The site on this target, a YbaB/EbfC family nucleoid-associated protein from Dactylosporangium, poses a problem of mixed chemistry. Its helices expose oily side chains among charged and polar ones, and a binder must cover the former without stranding the latter away from water.

Target: MDPDRIVEDALRQMRAVEDFQRRSAAMVGRGEALGGLVTAEARGDGGLSAITIDPRAMRSSSQEIGEATLAAARAAIEDLQQQTMAAMQEVVGGEVMDALTGKADPTKLMAEAEQKFRMSADDALAEIDKLRRQGGF

Starting 63-residue minibinder: SKEKLELAQKVKKVAQFAVVVSGLSFILTNGGLDVDVEEVERRAKEDGEILQKIIDEAQEVIS

Predicted starting complex, target first:
């Protein structure tokens, strides 16, 4: 690979990160319960953003409507999470995702991902310093 | 140019984990979990700045 390809590859990866961040912020997760009479939306940039209760839901008790609202909200959040995971796979590929798909504890996965990011960042910075010393940069 | 190829591969790996960190930060802050949202977002932003620095410095060394 020639030097111009190296620069283009780095720029391509930066655009992929920016594109992923933009798509994530624009995502909307949707959930429903009570036969579609209660719906919820979860936004990538703001959490739960809408709850819609169809007037026909009023034939149900207040307890049933409350339970349906919670179920719809949970489904919306789960849908948003699934969209985010799918977008990540599109950018990084299955091999990276397989390395991180342990038991579903997002906090532990985040800690692992940040550790790997910092290790890879330190490695890249060390390589940059090495090239600077060898090339007089 | 083997050294510059190695750098490009390392920068690619950094970017891939940056995407994963960004996505997991998003899940943590929007998943109804008991987490410190401000800290999660601050760490993710810091990692993005590190990535940008690495890309800028890699461009200087390669050009």
């Amino acid at each position: 690979m020639d030097p111009d390809r190296i620069v283009e590859d780095a720029l391509r990866q930066m655009r992929a990160v920016e594109d992923f961040q933009r798509r994530s912020a624009a995502m909307v997760g949707r959930g429903e319960a009570l036969g579609g009479l209660v719906t919820a939306e979860a936004r990538g940039d703001g959490g739960l953003s809408a709850i819609t209760i169809d007037p026909r839901a009023m034939r149900s008790s207040s307890q049933e409507i409350g339970e349906a609202t919670l179920a719809a909200a949970r489904a919306a959040i789960e849908d948003l999470q699934q969209q985010t995971m799918a977008a990540m796979q599109e950018v990084v590929g299955g091999e990276v995702m397989d390395a991180l798909t342990g038991k579903a504890d997002p906090t532990k996965l985040m800690a692992e991902a940040e550790q790997k990011f910092r290790m890879s960042a330190d490695d890249a910075l060390a390589e940059i310093d090495k090239l600077r010393r060898q090339g007089g940069f | 140019s083997k050294e510059k190829l190695e750098l490009a591969q390392k920068v690619k790996k950094v970017a891939q984990f940056a995407v994963v960190v960004s996505g997991l930060s998003f899940i943590l802050t929007n998943g109804g979990l008991d987490v410190d949202v401000e800290e999660v977002e601050r760490r993710a932003k810091e990692d993005g700045e590190i990535l940008q620095k690495i890309i800028d410095e890699a461009q200087e060394v390669i050009s």

The structures and binding effects here, however plausible, are computed rather than measured. Substitutions are always in the binder, and each design builds on the running best.

## Design 1

Problem: Binder F17 lies against target V96, K116 and F117, while binder D47 meets F117 near the like-charged target E114. Does the F17D, D47Y variant gain or lose predicted affinity?

Solution: It gains, becoming the running best. D17 hydrogen-bonds to target S120, and Y47 to E114, while both retain F117. Relieving repulsion and adding polar partners probably help, though neither substitution is tested alone.

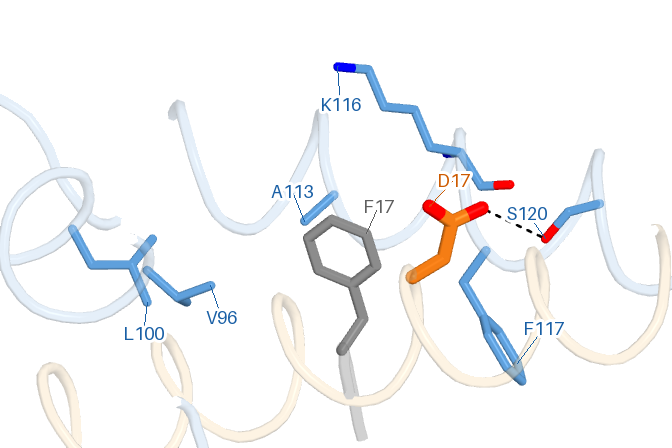
F17D near target K116, F117 and S120, with the old side chain gray, the new orange and target residues blue. These views use one predicted model apiece and draw its polar contacts as dashes; only those that persist from model to model count as bonds in the text.

## Design 2

Problem: Binder L28 rests on target P106 and M110, and A58 grazes target I128. In what direction would L28K and A58W move predicted binding?

Solution: Downward. W58 reaches target V7, but K28 loses P106. A charge may suit that oily patch poorly.

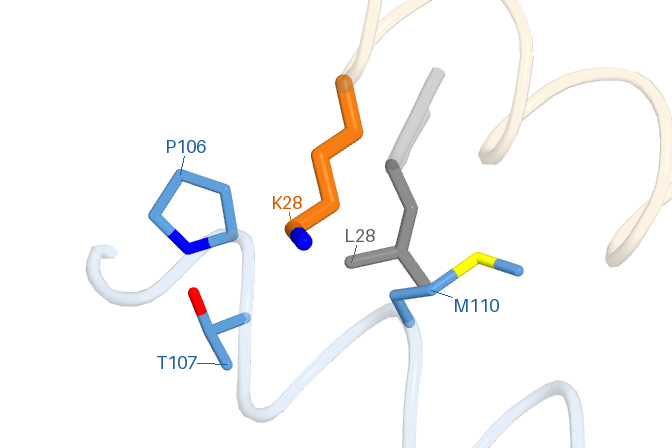
L28K beside target P106, T107 and M110.

## Design 3

Problem: Binder D17 hydrogen-bonds to target S120, and A58 skims I128. Would D17P with A58K make a stronger or weaker candidate?

Solution: Far weaker, by prediction. K58 meets target V7, but the side-chain hydrogen bonds to S120 and E114 disappear. Proline probably also strains the first helix.

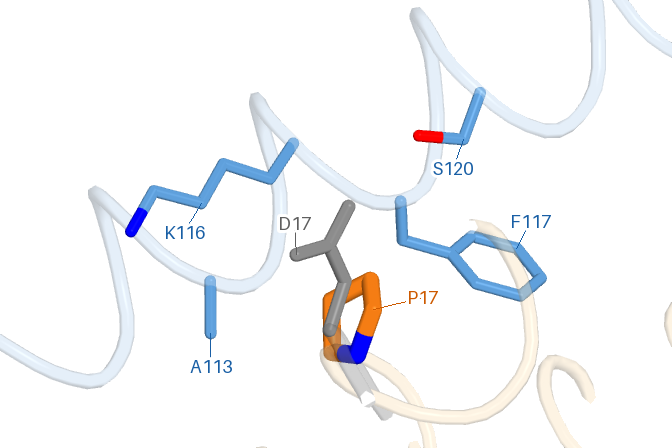
D17P among target A113, K116, F117 and S120.

## Design 4

Problem: Binder S25 brushes target M110, L28 covers P106 and M110, I55 meets L11, and I62 meets P3 and D4. Is binding predicted to improve with S25N, L28I, I55L and I62L?

Solution: No, it worsens. Contacts change little, except that L62 loosens from target P3 and D4, so the cause is unclear.

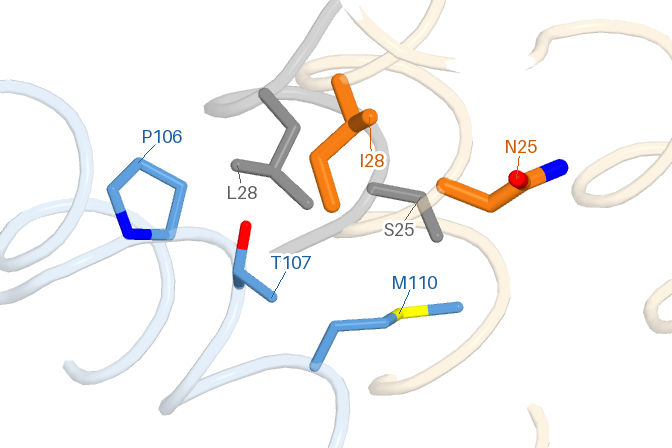
L28I and S25N near target P106, T107 and M110.

## Design 5

Problem: Binder E6 sits near target E127; V19 touches Q13, V17 and V92; I54 touches A121 and L125; and I62 touches P3 and D4. Where does the E6Y, V19S, I54Y, I62V variant stand against the running best?

Solution: Far behind in predicted binding. Both tyrosines make contact, but S19 and V62 scarcely reach the target. Lost nonpolar packing may contribute.

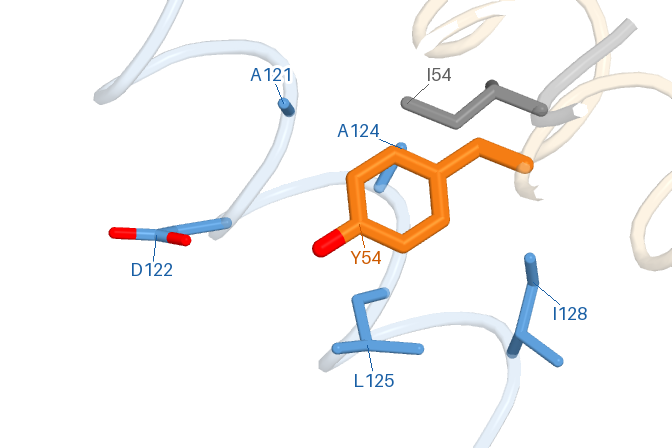
I54Y beside target A121, A124 and L125.

## Design 6

Problem: Binder I54 rests against target A121 and L125, and S63 grazes D4. Do I54L and S63M raise or lower predicted affinity?

Solution: They lower it. L54 trades target A121 for A124, and M63 finds no lasting partner. Side-chain shape may matter at position 54.

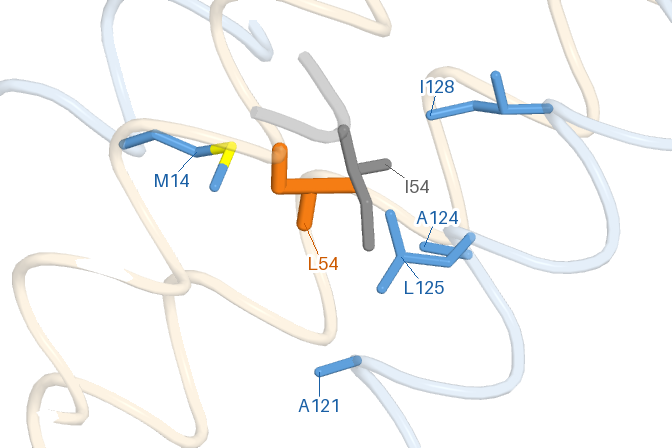
I54L near target A121, A124 and L125.

## Design 7

Problem: Binder L7 touches target E127, I128 and L131; I27 touches L100; I54 touches A121 and L125; and E60 pairs with R132. Which way would L7V, I27L, I54V and E60R move predicted binding?

Solution: It stays about put, and the running best stands. All four positions shed contacts, but gains elsewhere, including a salt bridge from binder E46 to target R118, may compensate.

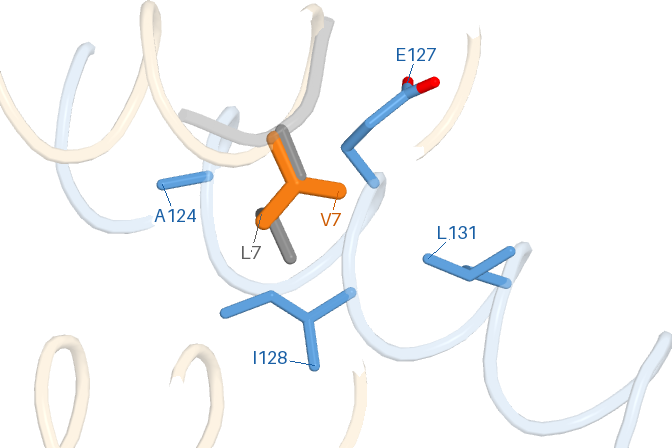
L7V beside target E127, I128 and L131.

## Design 8

Problem: Binder A8 nestles against target P3 and I6, and G23 skims M88. Would A8F with G23V make a stronger or weaker candidate?

Solution: Weaker, the prediction suggests. F8 adds target M1 and D2, and V23 engages M88 and V92. Yet binder K4 and I62 lose contacts, so the bulk may displace the target's N-terminal end.

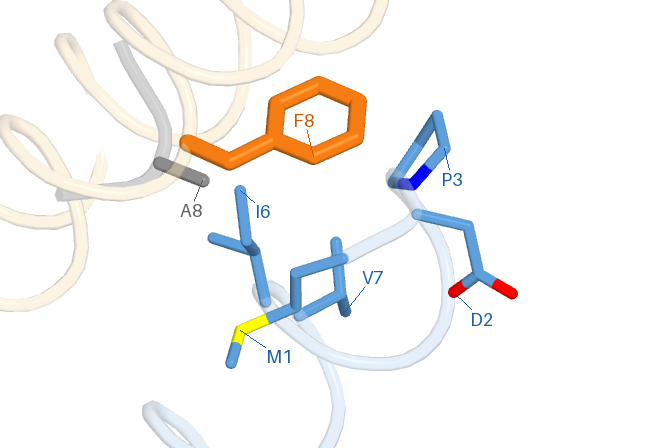
A8F among target M1, D2, P3 and I6.

## Design 9

Problem: Binder K4 leans on target P3, and Q52 brushes L11 and M14. Is modelled binding better with K4W and Q52I?

Solution: No, worse. W4 adds target L131 and I52 settles against M14, while binder I62 loses target D4. These contacts do not clearly explain the decline.

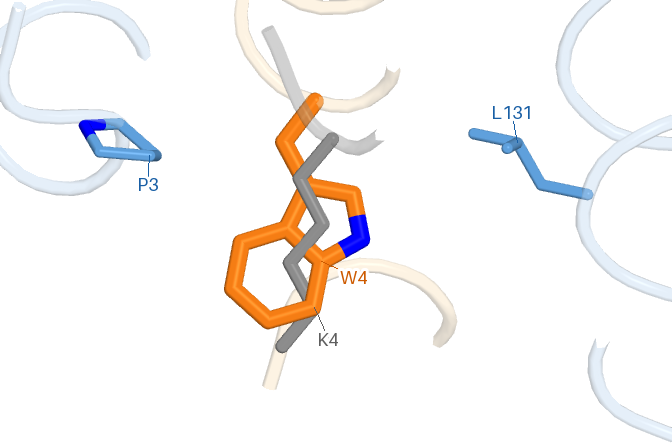
K4W with target P3 and L131.

## Design 10

Problem: Binder Q16 has no consistent partner, and V20 only grazes target A113. Where do Q16N and V20T place the design?

Solution: Ahead in predicted binding, making it the running best. N16 hydrogen-bonds to target Q13, and T20 meets V96. The shorter amide may be better positioned, though the pair's effects cannot be separated.

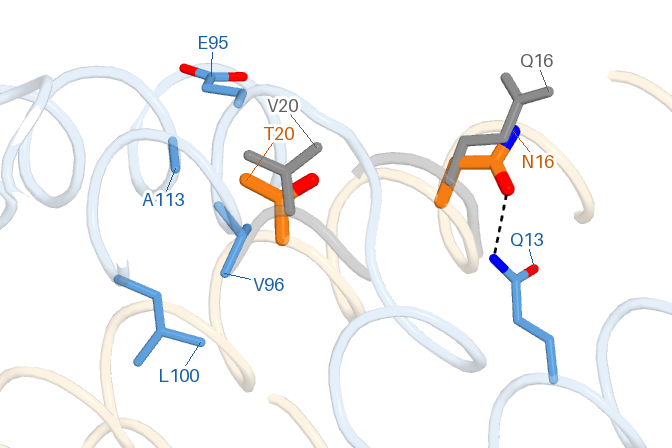
V20T and Q16N near target Q13, V96 and A113.

## Design 11

Problem: Binder V14 touches target F117, S120 and A121, while G48 lacks a stable contact. Does the V14A, G48R variant gain or lose affinity?

Solution: Neither; predicted affinity is roughly conserved, and the pair is not kept. A14 retains only target S120, while R48 reaches M14 and forms a salt bridge with E18. Loss and gain may cancel.

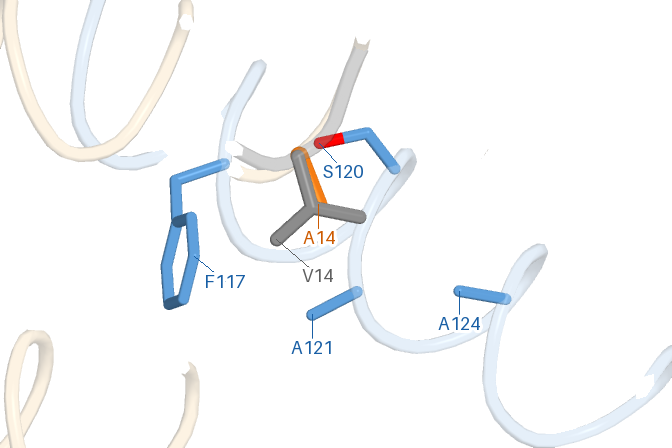
V14A beside target F117, S120 and A121.

## Design 12

Problem: Binder L5 touches target M1 and P3; L24 touches V96, P106, L109 and M110; Y47 hydrogen-bonds to E114; and I62 touches P3 and D4. In what direction would L5M, L24W, Y47F and I62V move predicted binding?

Solution: Sharply downward. M5 adds target D2, but F47 loses the hydrogen bond, V62 disengages, and W24 exchanges target V96 for L100. Nearby binder residues also change partners, suggesting that tryptophan crowds this patch.

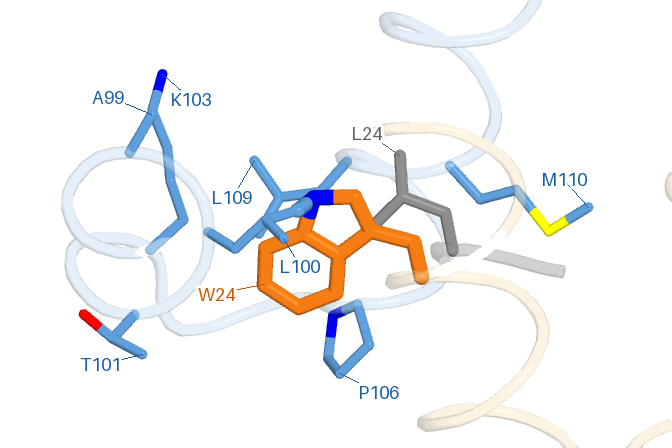
L24W among target L100, P106, L109 and M110.

## Design 13

Problem: Binder L24 sits among target V96, P106, L109 and M110, and L51 meets M14. Would L24F with L51Y make a stronger or weaker candidate?

Solution: Weaker, as modelled. F24 adds target E95, A99 and A113, and Y51 hydrogen-bonds to the backbone of A10. The rings may fit less comfortably than leucine despite their wider reach.

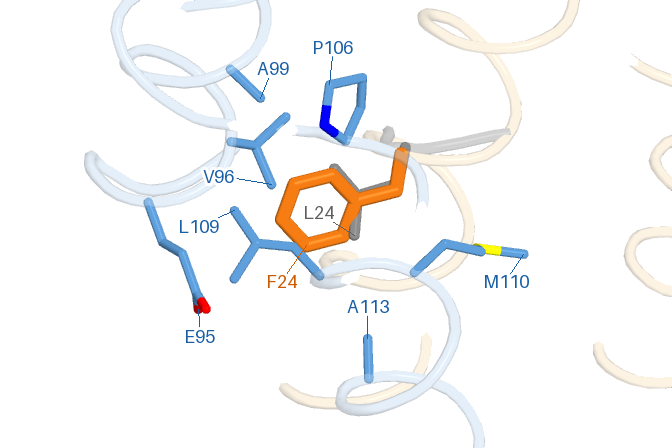
L24F among target V96, A99, P106, L109 and M110.

## Design 14

Problem: Binder loop residue L33 skims target P106, and Y47 lies against F117 while hydrogen-bonding to E114. Is predicted binding better with L33A and Y47F?

Solution: No, about the same, so neither is kept. A33 loses contact, while F47 rests against target E114, F117 and R118. The hydroxyl appears dispensable, which points to other substitutions as the trouble in design 12.

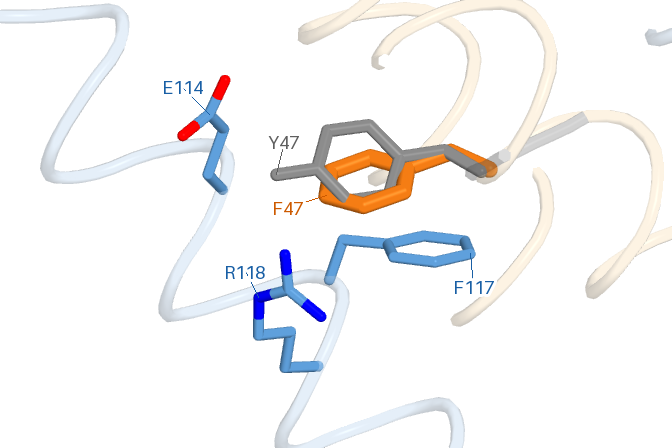
Y47F beside target E114, F117 and R118.

## Design 15

Problem: Binder Q9 and K12 graze target I6, K12 also brushes A10, A18 meets F117, and G48 has no regular partner. Where does the Q9K, K12L, A18W, G48R variant stand?

Solution: Ahead in predicted binding, and all four carry forward. L12 covers target I6, D9 and A10; W18 spans M14, V17 and F117; R48 pairs with E18; and K9 remains peripheral. Since G48R brings no net gain in design 11, the new hydrophobic packing is a plausible, unproven cause.

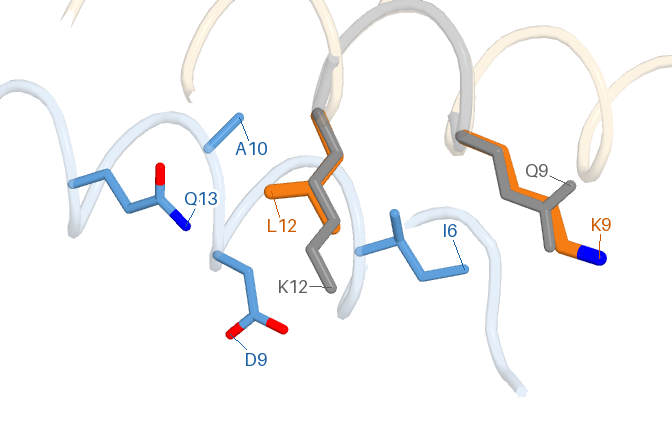
K12L and Q9K near target I6, D9, A10 and Q13.

## Design 16

Problem: Binder L12 covers target I6, D9 and A10; L24 fills the patch around V96 and P106; Y47 hydrogen-bonds to E114 and R118; and I62 meets P3. Do L12A, L24V, Y47R and I62M raise or lower predicted affinity?

Solution: They lower it. R47 forms a salt bridge with target E114 and M62 adds V7, but A12 nearly disengages and V24 loses target V96 and P106. Trimming both leucines probably outweighs the gains.

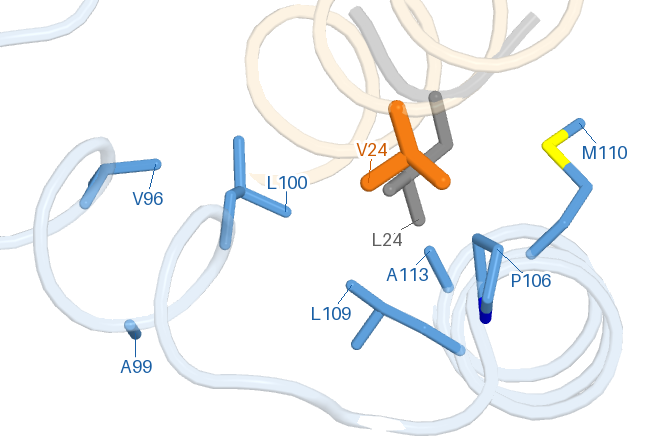
L24V among target V96, L100, P106, L109 and M110.

## Design 17

Problem: Binder L33 brushes target P106, and E60 forms a salt bridge with R132. Which way would L33I and E60N move predicted binding?

Solution: Neither way, and the running best stands. I33 stays marginal and N60 loses the bridge, perhaps cheaply because binder E57 also pairs with target R132.

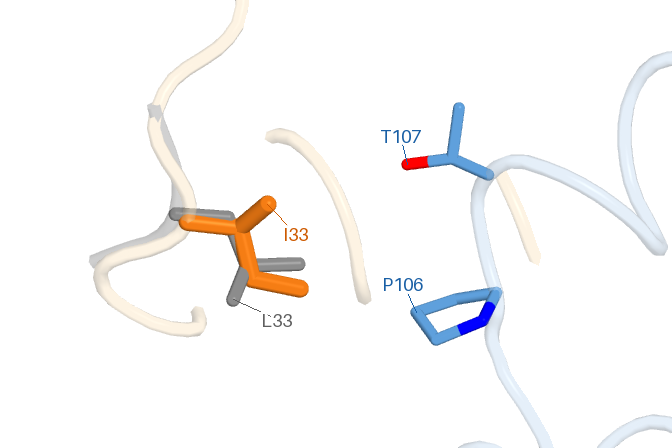
L33I near target P106 and T107.

## Design 18

Problem: Binder F26 touches target F20, S24, T84 and M88; L51 touches M14; I55 touches A10 and L11; and A58 grazes I128. Would F26M, L51F, I55V and A58G make a stronger or weaker candidate?

Solution: Weaker, by prediction. F51 keeps target M14, but M26 trades S24 and T84 for Q21, and V55 loses A10. Thinner packing and a helix-loosening glycine may both contribute.

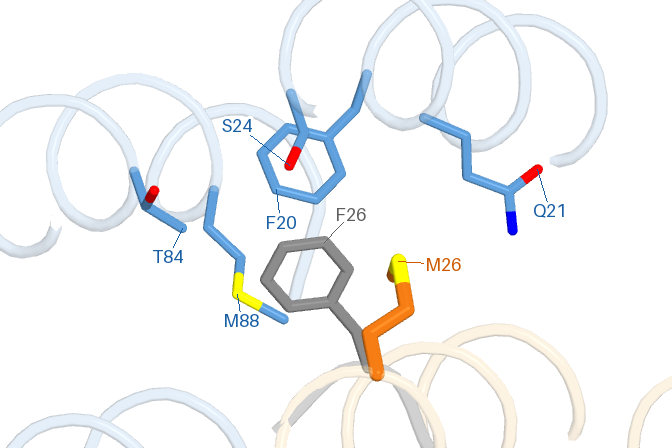
F26M among target F20, Q21, S24, T84 and M88.

## What the target wants

Design 15 is the overall best, with far better predicted binding than the start. It carries Q9K, K12L, Q16N, F17D, A18W, V20T, D47Y and G48R.

Final sequence: SKEKLELAKKVLKVANDWVTVSGLSFILTNGGLDVDVEEVERRAKEYREILQKIIDEAQEVIS

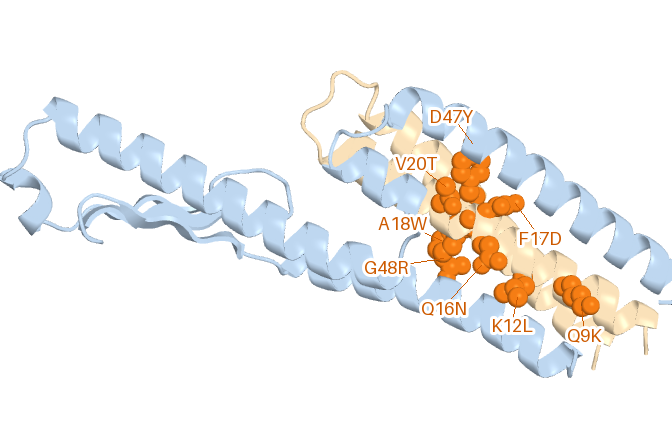
The final complex, with the target pale blue, the binder pale orange and side chains that differ from the start as orange spheres.

The predictions favor a fitted hydrophobic face on the binder's first helix: leucine at 12 against target I6 and A10, tryptophan at 18 between M14 and F117, leucines at 24 and 28 by P106 and M110, valine at 19 by V17, and phenylalanine at 26 by F20. On the second helix they favor an aromatic ring at 47 over target F117, and retaining binder L51, I54, I55 and I62.

Short polar side chains are favored where they find partners, as binder N16, D17 and T20 do with target Q13, S120 and V96. Salt bridges from binder positions 48 and 60 seem less decisive. Because substitutions come in groups, all these assignments are inferences.

The predictions discourage proline or glycine substitutions within the helices, an acid facing target E114, shrinking binder positions 12, 19 or 24, and large rings at 4, 8 or 24. Extra bulk appears useful only where the target leaves room for it.